# Reading the interface between a minibinder and Rumal_0416

The starting design is a helical minibinder of 66 residues, modelled against the UPF0122 protein Rumal_0416 from Oscillospiraceae.

Target sequence: MAKSFEMYILLDLYGRLLTEKQFNIMDLYYNDDLSLGEVAAECGISRQGVHDAVKHCEKALEEYEEKLGLLKAQKAYVEELKEFKAQALDIFNECKRISLSRPIAEKTIVLLENLDSKLAEYETEEIIDEAAE

Starting design: SMYRILMRAAVAARLYGKSRAEQVAIVRRVLKSYPPNRLADRFLRALEEDGGKEDPVEVLKKVLSQ

Modelled complex:
């Protein structure tokens, strides 16, 4: 039974909308990395019962995203931050052309570091560290 | 969640680890303040076994996608 990377994100975003029992099953399966059999033993239900619960919860989490769009909104915000980072990089590159702009370049590096820190909160893979060189 | 902890560890390893050994050390340091966790162990093993071929975040994504 295959796990997708996105399901970890959806569980983090919407897990509180599941029942307490459903969330516990999903948390054991995904975050604790237990097998279906191990979750079954832990929860006192059959392995097939766990399988059916996991599939039901996966569908529910996908439906929550379809209706609420939190992941979609998060992705849009990440793209906006990347645009701001590109603008800061343009400022930094202009500072490298003009030798008397060192204080501006130093402030721009701090801004780039703050943007990278913010992007990291959203677990993005596309952190561009051009200012650190 | 363990997912968020692992992703932060992977990003830190990407940014500050100049070798796979340093990257593993960074991940271990981040994980030190958290209880032992099977998913974290799988990530660390995969990171060591990769031998430096892939970015730590890509290694984590592969572990999570199984």
């Amino acid at each position: 039974m295959a796990k997708s990377f996105e399901m970890y994100i959806l569980l983090d975003l919407y897990g509180r909308l599941l029942t307490e029992k459903q969330f516990n099953i999903m948390d054991l399966y995904y975050n604790d990395d237990l097998s279906l059999g191990e979750v079954a033993a832990e929860c006192g239900i059959s392995r097939q019962g766990v399988h059916d619960a996991v599939k039901h919860c996966e569908k529910a989490l996908e439906e929550y995203e379809e209706k609420l769009g939190l992941l979609k909104a998060q992705k849009a915000y990440v793209e906006e931050l990347k645009e701001f980072k590109a603008q800061a990089l343009d400022i930094f590159n202009e500072c490298k052309r003009i030798s008397l702009s060192r204080p501006i370049a130093e402030k721009t590096i701090v801004l780039l570091e703050n943007l990278d820190s913010k992007l990291a909160e959203y677990e993005t893979e596309e952190i561009i560290d051009e200012a650190a060189e | 969640s363990m997912y968020r902890i692992l992703m932060r560890a992977a990003v830190a390893a990407r940014l500050y680890g100049k070798s796979r050994a340093e990257q593993v050390a960074i991940v271990r340091r981040v994980l030190k303040s958290y209880p032992p966790n099977r998913l974290a162990d799988r990530f660390l093993r995969a990171l060591e076994e990769d031998g430096g071929k892939e970015d730590p975040v890509e290694v984590l994504k592969k572990v999570l996608s199984q």

All structures here are predicted, and each verdict on binding is computed from them rather than measured.

In binder helix 1, Tyr3 rests against target Phe5, Tyr8 and Ile9, and Arg4 forms a salt bridge with target Asp12. Binder Asn37 hydrogen-bonds to the backbone of target Asn31, while Arg38, Leu39 and Arg42 of helix 3 gather around target Asp33. Helix 4 brings Lys61 and Leu64 against target Phe5.

Each design is made from the running best and compared with it. Its replacements carry forward only if it becomes the new running best.

## Helices 1 and 3

The first design combines L39E and Q66M, and it is predicted to bind far more weakly. Binder Leu39 normally lies against target Asp33, while Gln66 only grazes the target's N-terminus. No reliable pose emerges for the variant, so any explanation is an inference: glutamate at position 39 would put a negative charge beside an aspartate.

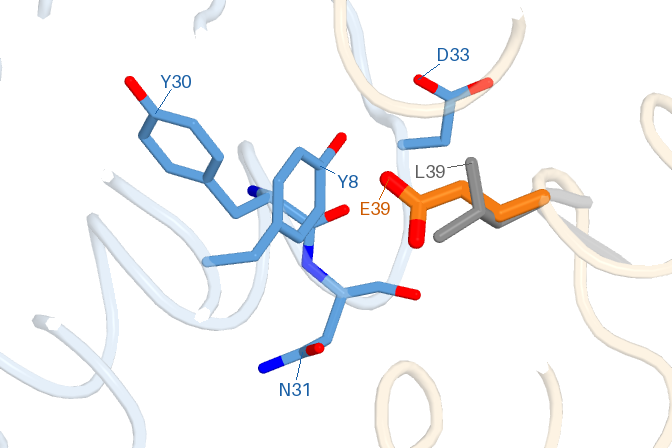
L39E overlaid on the earlier pose near target Tyr8 and Asp33, with the old side chain gray, the new one orange and target residues blue. Here and below, any dashes link polar atoms that lie close in one sampled model; the text follows the consensus of the predictions, so the two can differ.

With M2L, R4S, M7K and S65A, the design underperforms badly in silico. Its placement is uncertain, but serine cannot reproduce the salt bridge from Arg4 to target Asp12, and lysine brings a charge to where Met7 meets target Phe5. Binder Met2 and Ser65 have only faint contacts to lose.

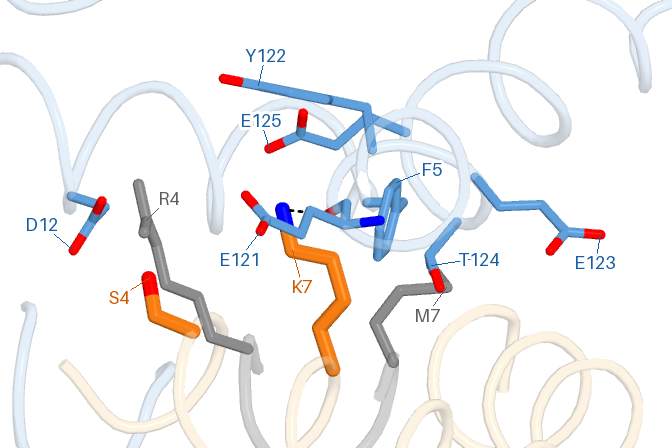
M7K and R4S with target Phe5, Asp12 and Glu123.

M7V, L15Q, R38A and R42H together are predicted to destabilize the complex severely. In the running best, binder Arg38 pairs with target Glu38, and Arg42 with target Asp33. Removing both arginines from this acidic patch plausibly explains why the model finds no convincing arrangement, although shortening Met7 may also matter.

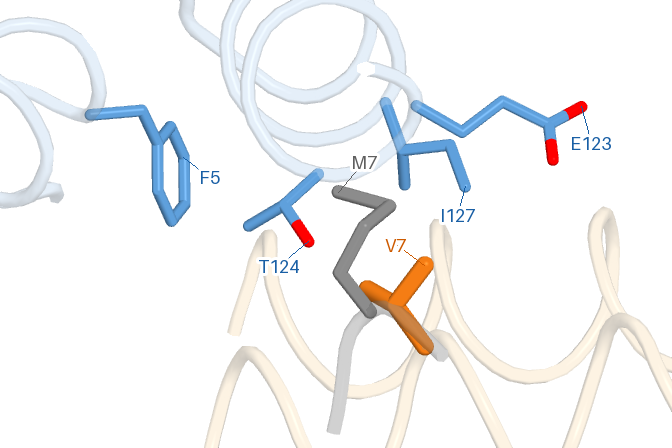
M7V with target Phe5, Glu123 and Ile127.

The design carrying M7R and S33D is predicted to bind more tightly and becomes the running best. Binder Met7 lies against target Phe5 and Glu123, whereas Arg7 lightly touches target Asp12, Thr124 and Glu125. Binder position 33 has no lasting contact in either form. A positive charge may suit the acidic surroundings of position 7, but such light contacts do not fully explain the gain.

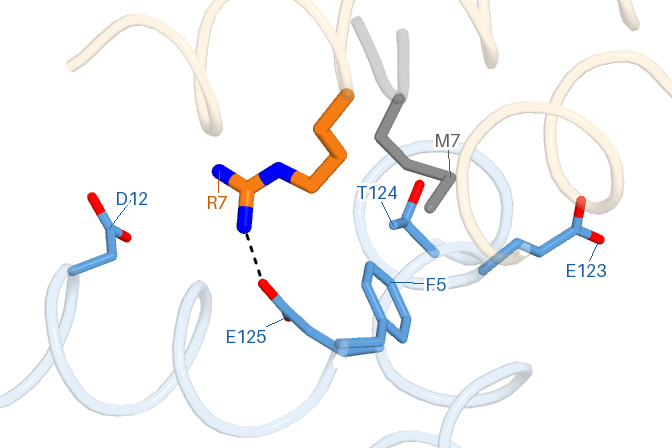
M7R with target Phe5, Asp12, Thr124 and Glu125.

## Around target Phe5 and Tyr8

Pairing K18A with K61L gives a design that underperforms in silico. Leu61 keeps the contact that Lys61 makes with target Phe5 and adds target Ile127. Elsewhere, binder Asn37 gains a hydrogen bond to target Asp32, but Gln66 loses its backbone bond to target Lys3. Binder position 18 does not steadily touch the target, and the contacts leave open which replacement is responsible.

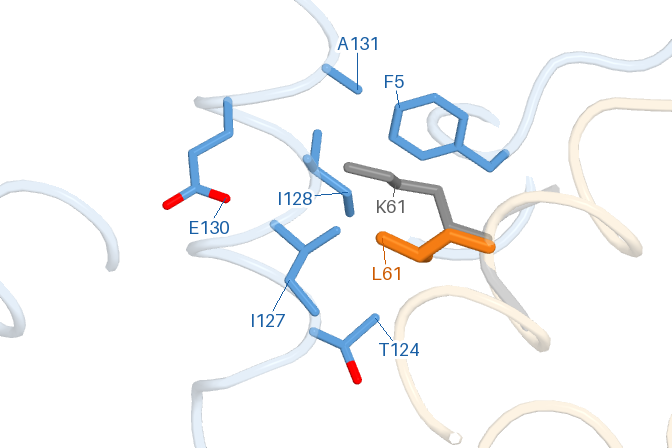
K61L with target Phe5, Ile127 and Ala131.

Y3R and R14A lead to much weaker predicted binding. In the running best, Tyr3 nestles among target Phe5, Tyr8, Ile9 and Asp12, and its backbone hydrogen-bonds to target Asn31. Binder Arg14 merely brushes target Ile127. The variant cannot be placed reliably, perhaps because a flexible, charged arginine is a poor substitute for an aromatic ring on this largely nonpolar patch.

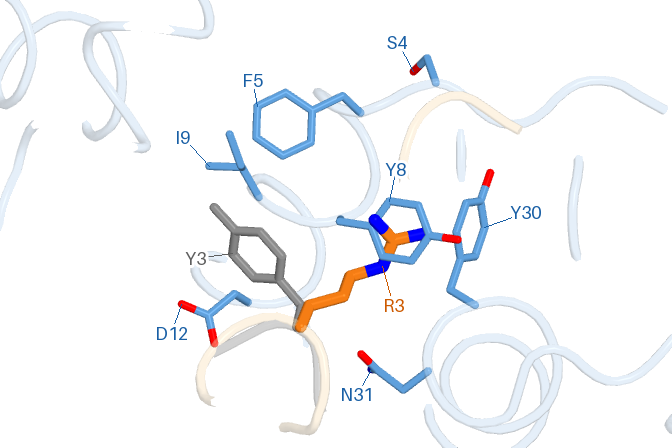
Y3R overlaid on the earlier pose with target Phe5, Tyr8, Ile9 and Asp12.

The combination of M2H, N37F, L64Q and Q66F is predicted to destabilize the complex greatly, and it yields no dependable pose. Glutamine puts a polar amide where Leu64 meets the rings of target Phe5 and Tyr8. A phenylalanine side chain also cannot supply the hydrogen bond from Asn37 to the backbone of target Asn31. Either loss could be costly.

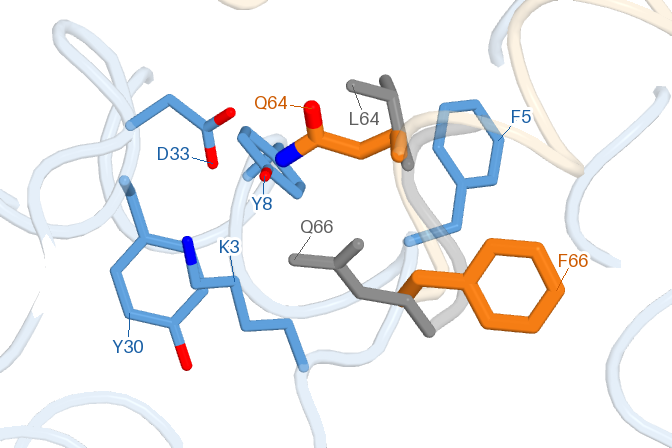
L64Q and Q66F overlaid on the earlier pose with target Lys3, Phe5 and Tyr8.

A design with R7M, R8K and K18E is predicted to bind more weakly. The restored Met7 returns to target Phe5, and Lys8 grazes target Thr124. Binder Arg4 even gains a salt bridge to target Glu125, and Val11 a contact with target Glu123. Added contacts evidently guarantee little. One possibility is that R7M and K18E leave the binder less positive, and so less suited to an acidic target.

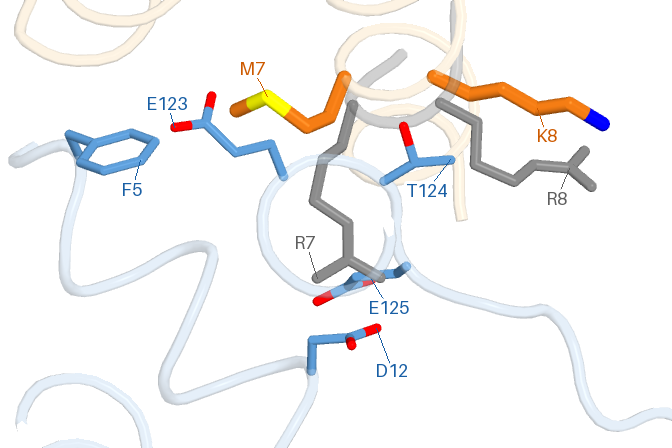
R7M and R8K with target Phe5, Glu123 and Thr124.

With S1L and Y3H, the design underperforms in silico by a wide margin. His3 keeps contact with target Tyr8 and hydrogen-bonds to its backbone and to target Asn31, but loses the tyrosine's packing against target Phe5, Ile9 and Asp12. Binder Leu1 settles on target Asn31, Arg7 on target Phe5 and Ile9, and Arg8 on target Glu123. These additions apparently cannot compensate for a smaller, more polar ring.

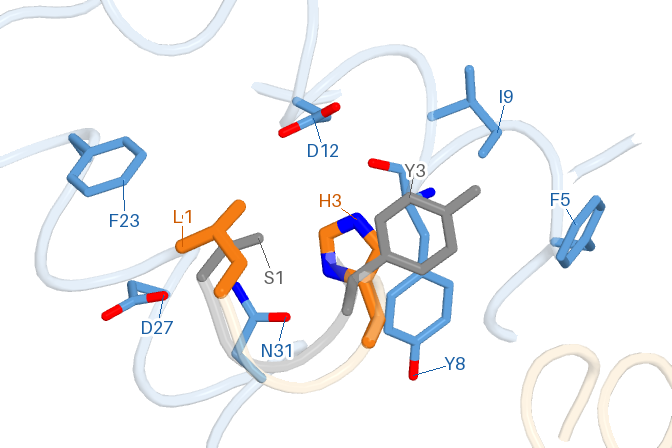
Y3H and S1L with target Phe5, Tyr8, Ile9 and Asn31.

Far weaker binding is predicted for L39T with E58W. Binder Leu39 touches target Tyr8 and Asp33 in the running best, while Glu58 has no persistent partner. The new contacts cannot be read with confidence. Threonine is shorter and more polar than leucine, and this result and the earlier L39E design both fit a need for nonpolar bulk here, though neither isolates it.

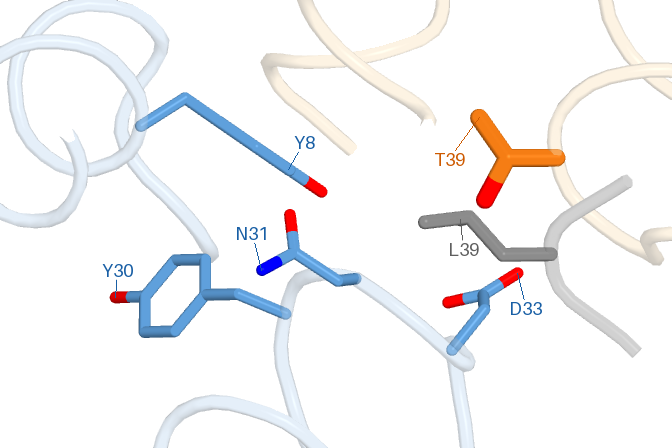
L39T with target Tyr8, Tyr30 and Asp33.

## Helices 4 and 2

E54P, D55S, K61L and S65N together are predicted to stabilize the complex, and all four pass into the running best. Where Lys61 meets only target Phe5, Leu61 also reaches target Ile127, Glu130 and Ala131. Binder Ser55 gains a hydrogen bond to target Glu130, which the former aspartate may have repelled. Asn65 keeps the serine's bond to the backbone of target Phe5 and adds packing there, while Pro54 makes no steady contact.

Elsewhere, binder Arg38 gains packing against target Asp33, and Tyr3 loses target Phe5. Because K61L also appears in a design that underperforms, any benefit from it seems to depend on the accompanying replacements.

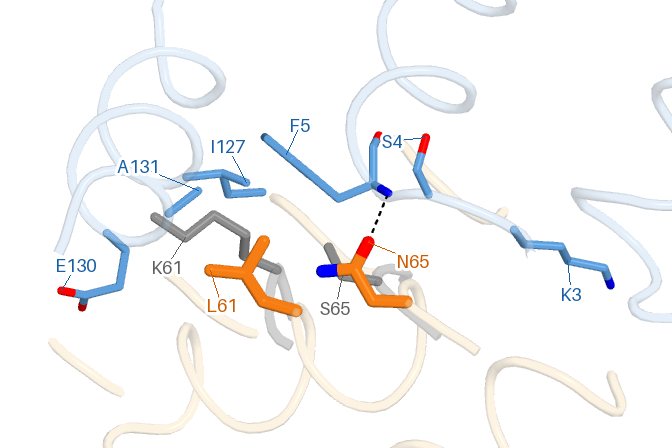
K61L and S65N with target Phe5, Ile127, Glu130 and Ala131.

The design with A21E, V24I and V30A outperforms the running best in silico and takes its place. All three positions lie in binder helix 2, without sustained target contact before or after. The new contacts appear on helix 1, where Arg8 forms a salt bridge with target Glu123 and Val11 leans on the same residue. The replacements may adjust how the binder's helices sit together, but that is an inference.

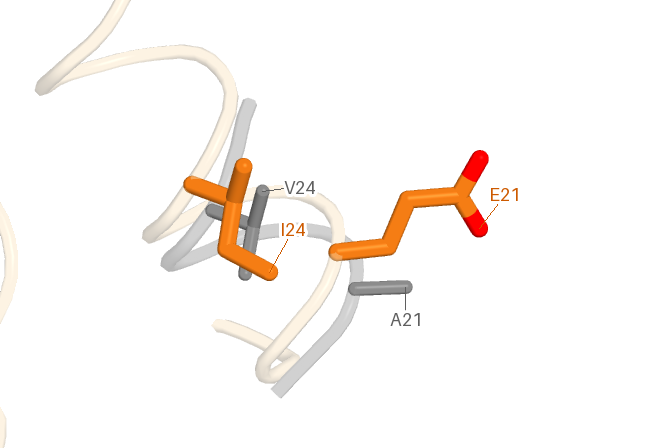
A21E and V24I, with no target residue close enough to be drawn.

## The acidic surfaces and the binder's C-terminus

Introducing R8Y, N37M, R42M and L60V is predicted to destabilize the complex sharply. In the running best, Arg8 pairs with target Glu123 and Arg42 with target Asp33, while Asn37 hydrogen-bonds to target Asn31 and Asp32. The variant has no well-defined pose, plausibly because uncharged side chains cannot keep the salt bridges and methionine lacks the asparagine's amide.

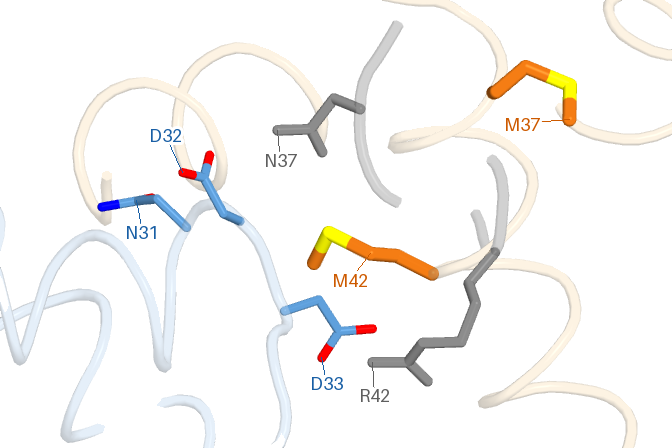
N37M and R42M overlaid on the earlier pose with target Asn31, Asp32 and Asp33.

R7K, R14K, N37R and N65A produce a design predicted to bind far more weakly. By now, binder Arg7 forms a salt bridge with target Asp12, hydrogen-bonds to Thr124 and lies along Glu123 and Ile127. Binder Arg14 pairs with target Glu126 and Glu130. Lysine keeps the charge but lacks arginine's broad guanidinium group, which can engage several partners at once. With no trustworthy pose, however, losing the contacts of Asn37 or Asn65 is also a credible cause.

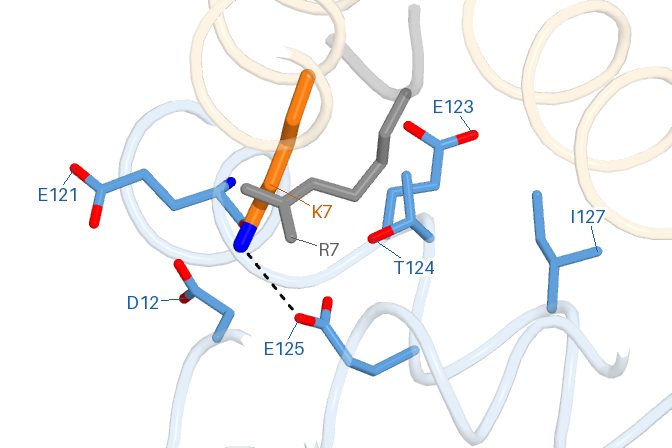
R7K with target Asp12, Glu123, Thr124 and Ile127.

When R7K comes with V57L and L61K, the design underperforms in silico. Of the arginine's partners, Lys7 retains only target Thr124. Leu57 keeps target Ile127 but loses Glu130, and Lys61 keeps target Phe5 and Ala131 but loses Ile127 and Glu130. Binder Arg8 also loses its salt bridge to target Glu123, while target Glu126 loses its Val11 contact and its Arg14 salt bridge. This thinning along helices 1 and 4 probably accounts for the decline.

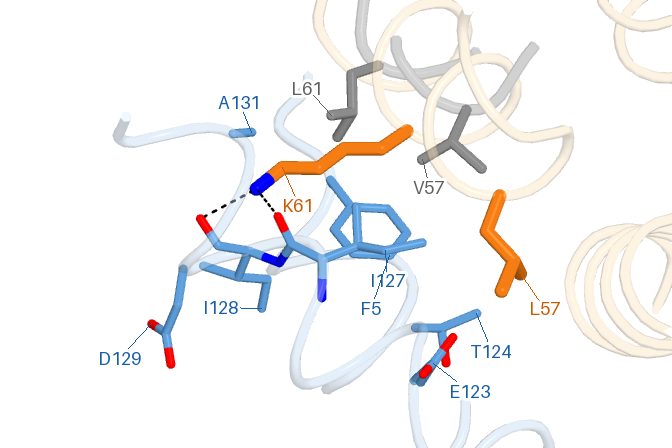
L61K and V57L with target Phe5, Ile127 and Ala131.

Predicted binding is much weaker with R14K, R38N and L64S, and the binder's placement is unresolved. Binder Arg38 normally lies along target Asp33 and Leu34, bonds to the backbone of the former and pairs with target Glu38. Asparagine has neither that reach nor that charge. Serine would also give up much of the packing between Leu64 and target Phe5 and Tyr8, so several losses may combine.

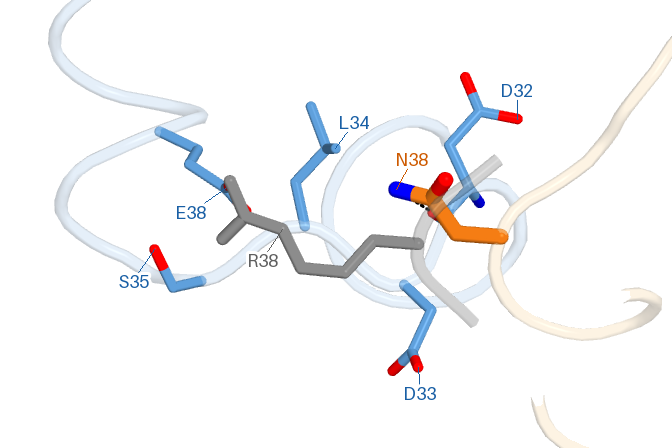
R38N with target Asp33, Leu34 and Glu38.

M2N, L64W and Q66A are predicted to destabilize the complex heavily, leaving no clear pose. Tryptophan may be too large for the space that Leu64 fills beside target Phe5 and Tyr8. Taken with the glutamine and serine designs, this suggests that both size and nonpolar character matter. Yet alanine also removes the Gln66 side chain, which in the running best rests on target Lys3 and hydrogen-bonds to target Asp33.

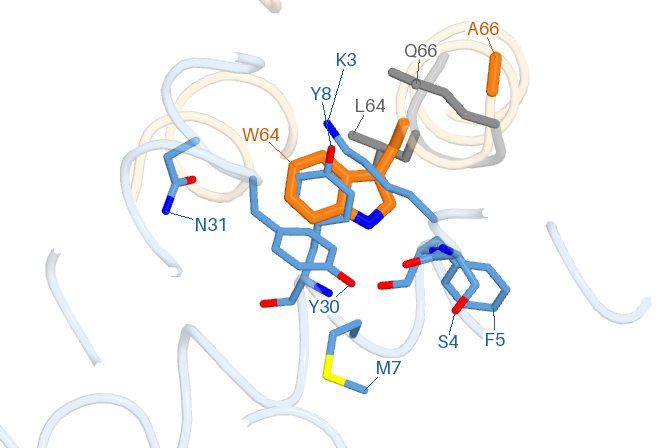
L64W and Q66A overlaid on the earlier pose with target Lys3, Phe5 and Tyr8.

## The whole interface

The best design overall carries M7R, A21E, V24I, V30A, S33D, E54P, D55S, K61L and S65N, and it is predicted to bind far more tightly than the starting design.

Final design: SMYRILRRAAVAARLYGKSREEQIAIVRRALKDYPPNRLADRFLRALEEDGGKPSPVEVLLKVLNQ

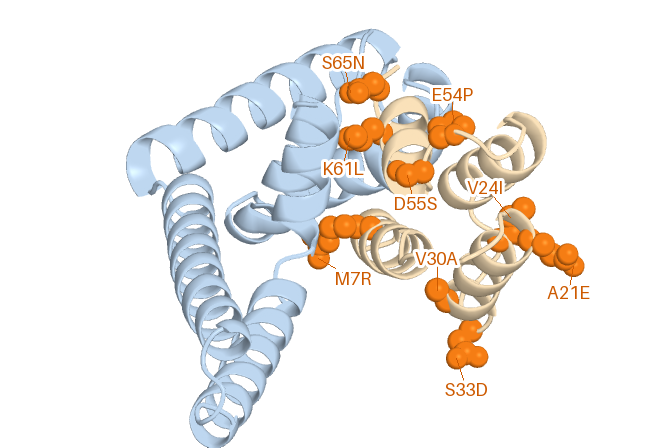
The final complex, with the target pale blue, the binder pale orange and side chains that differ from the start as orange spheres.

The predictions favor a binder that covers the target's nonpolar patches closely. That means a large aromatic ring like Tyr3 against target Tyr8 and Ile9, and medium-sized aliphatic side chains like Val57, Leu61 and Leu64 across target Ile127, Phe5 and Tyr8. Leucine is also favored at binder position 39.

Around these patches, they favor arginines at binder positions 4, 7, 8, 14, 38 and 42, facing the target's acidic residues, with hydrogen bonds from Asn37, Ser55, Asn65 and Gln66 in the binder's loops. Positions away from the interface, as in helix 2, may help indirectly.

Because every design changes several residues, these preferences remain inferences. The predictions argue against removing or shortening the arginines, placing an acid beside target Asp33, replacing Asn37, exchanging Tyr3 for a smaller or charged residue, and making position 64 polar or much bulkier.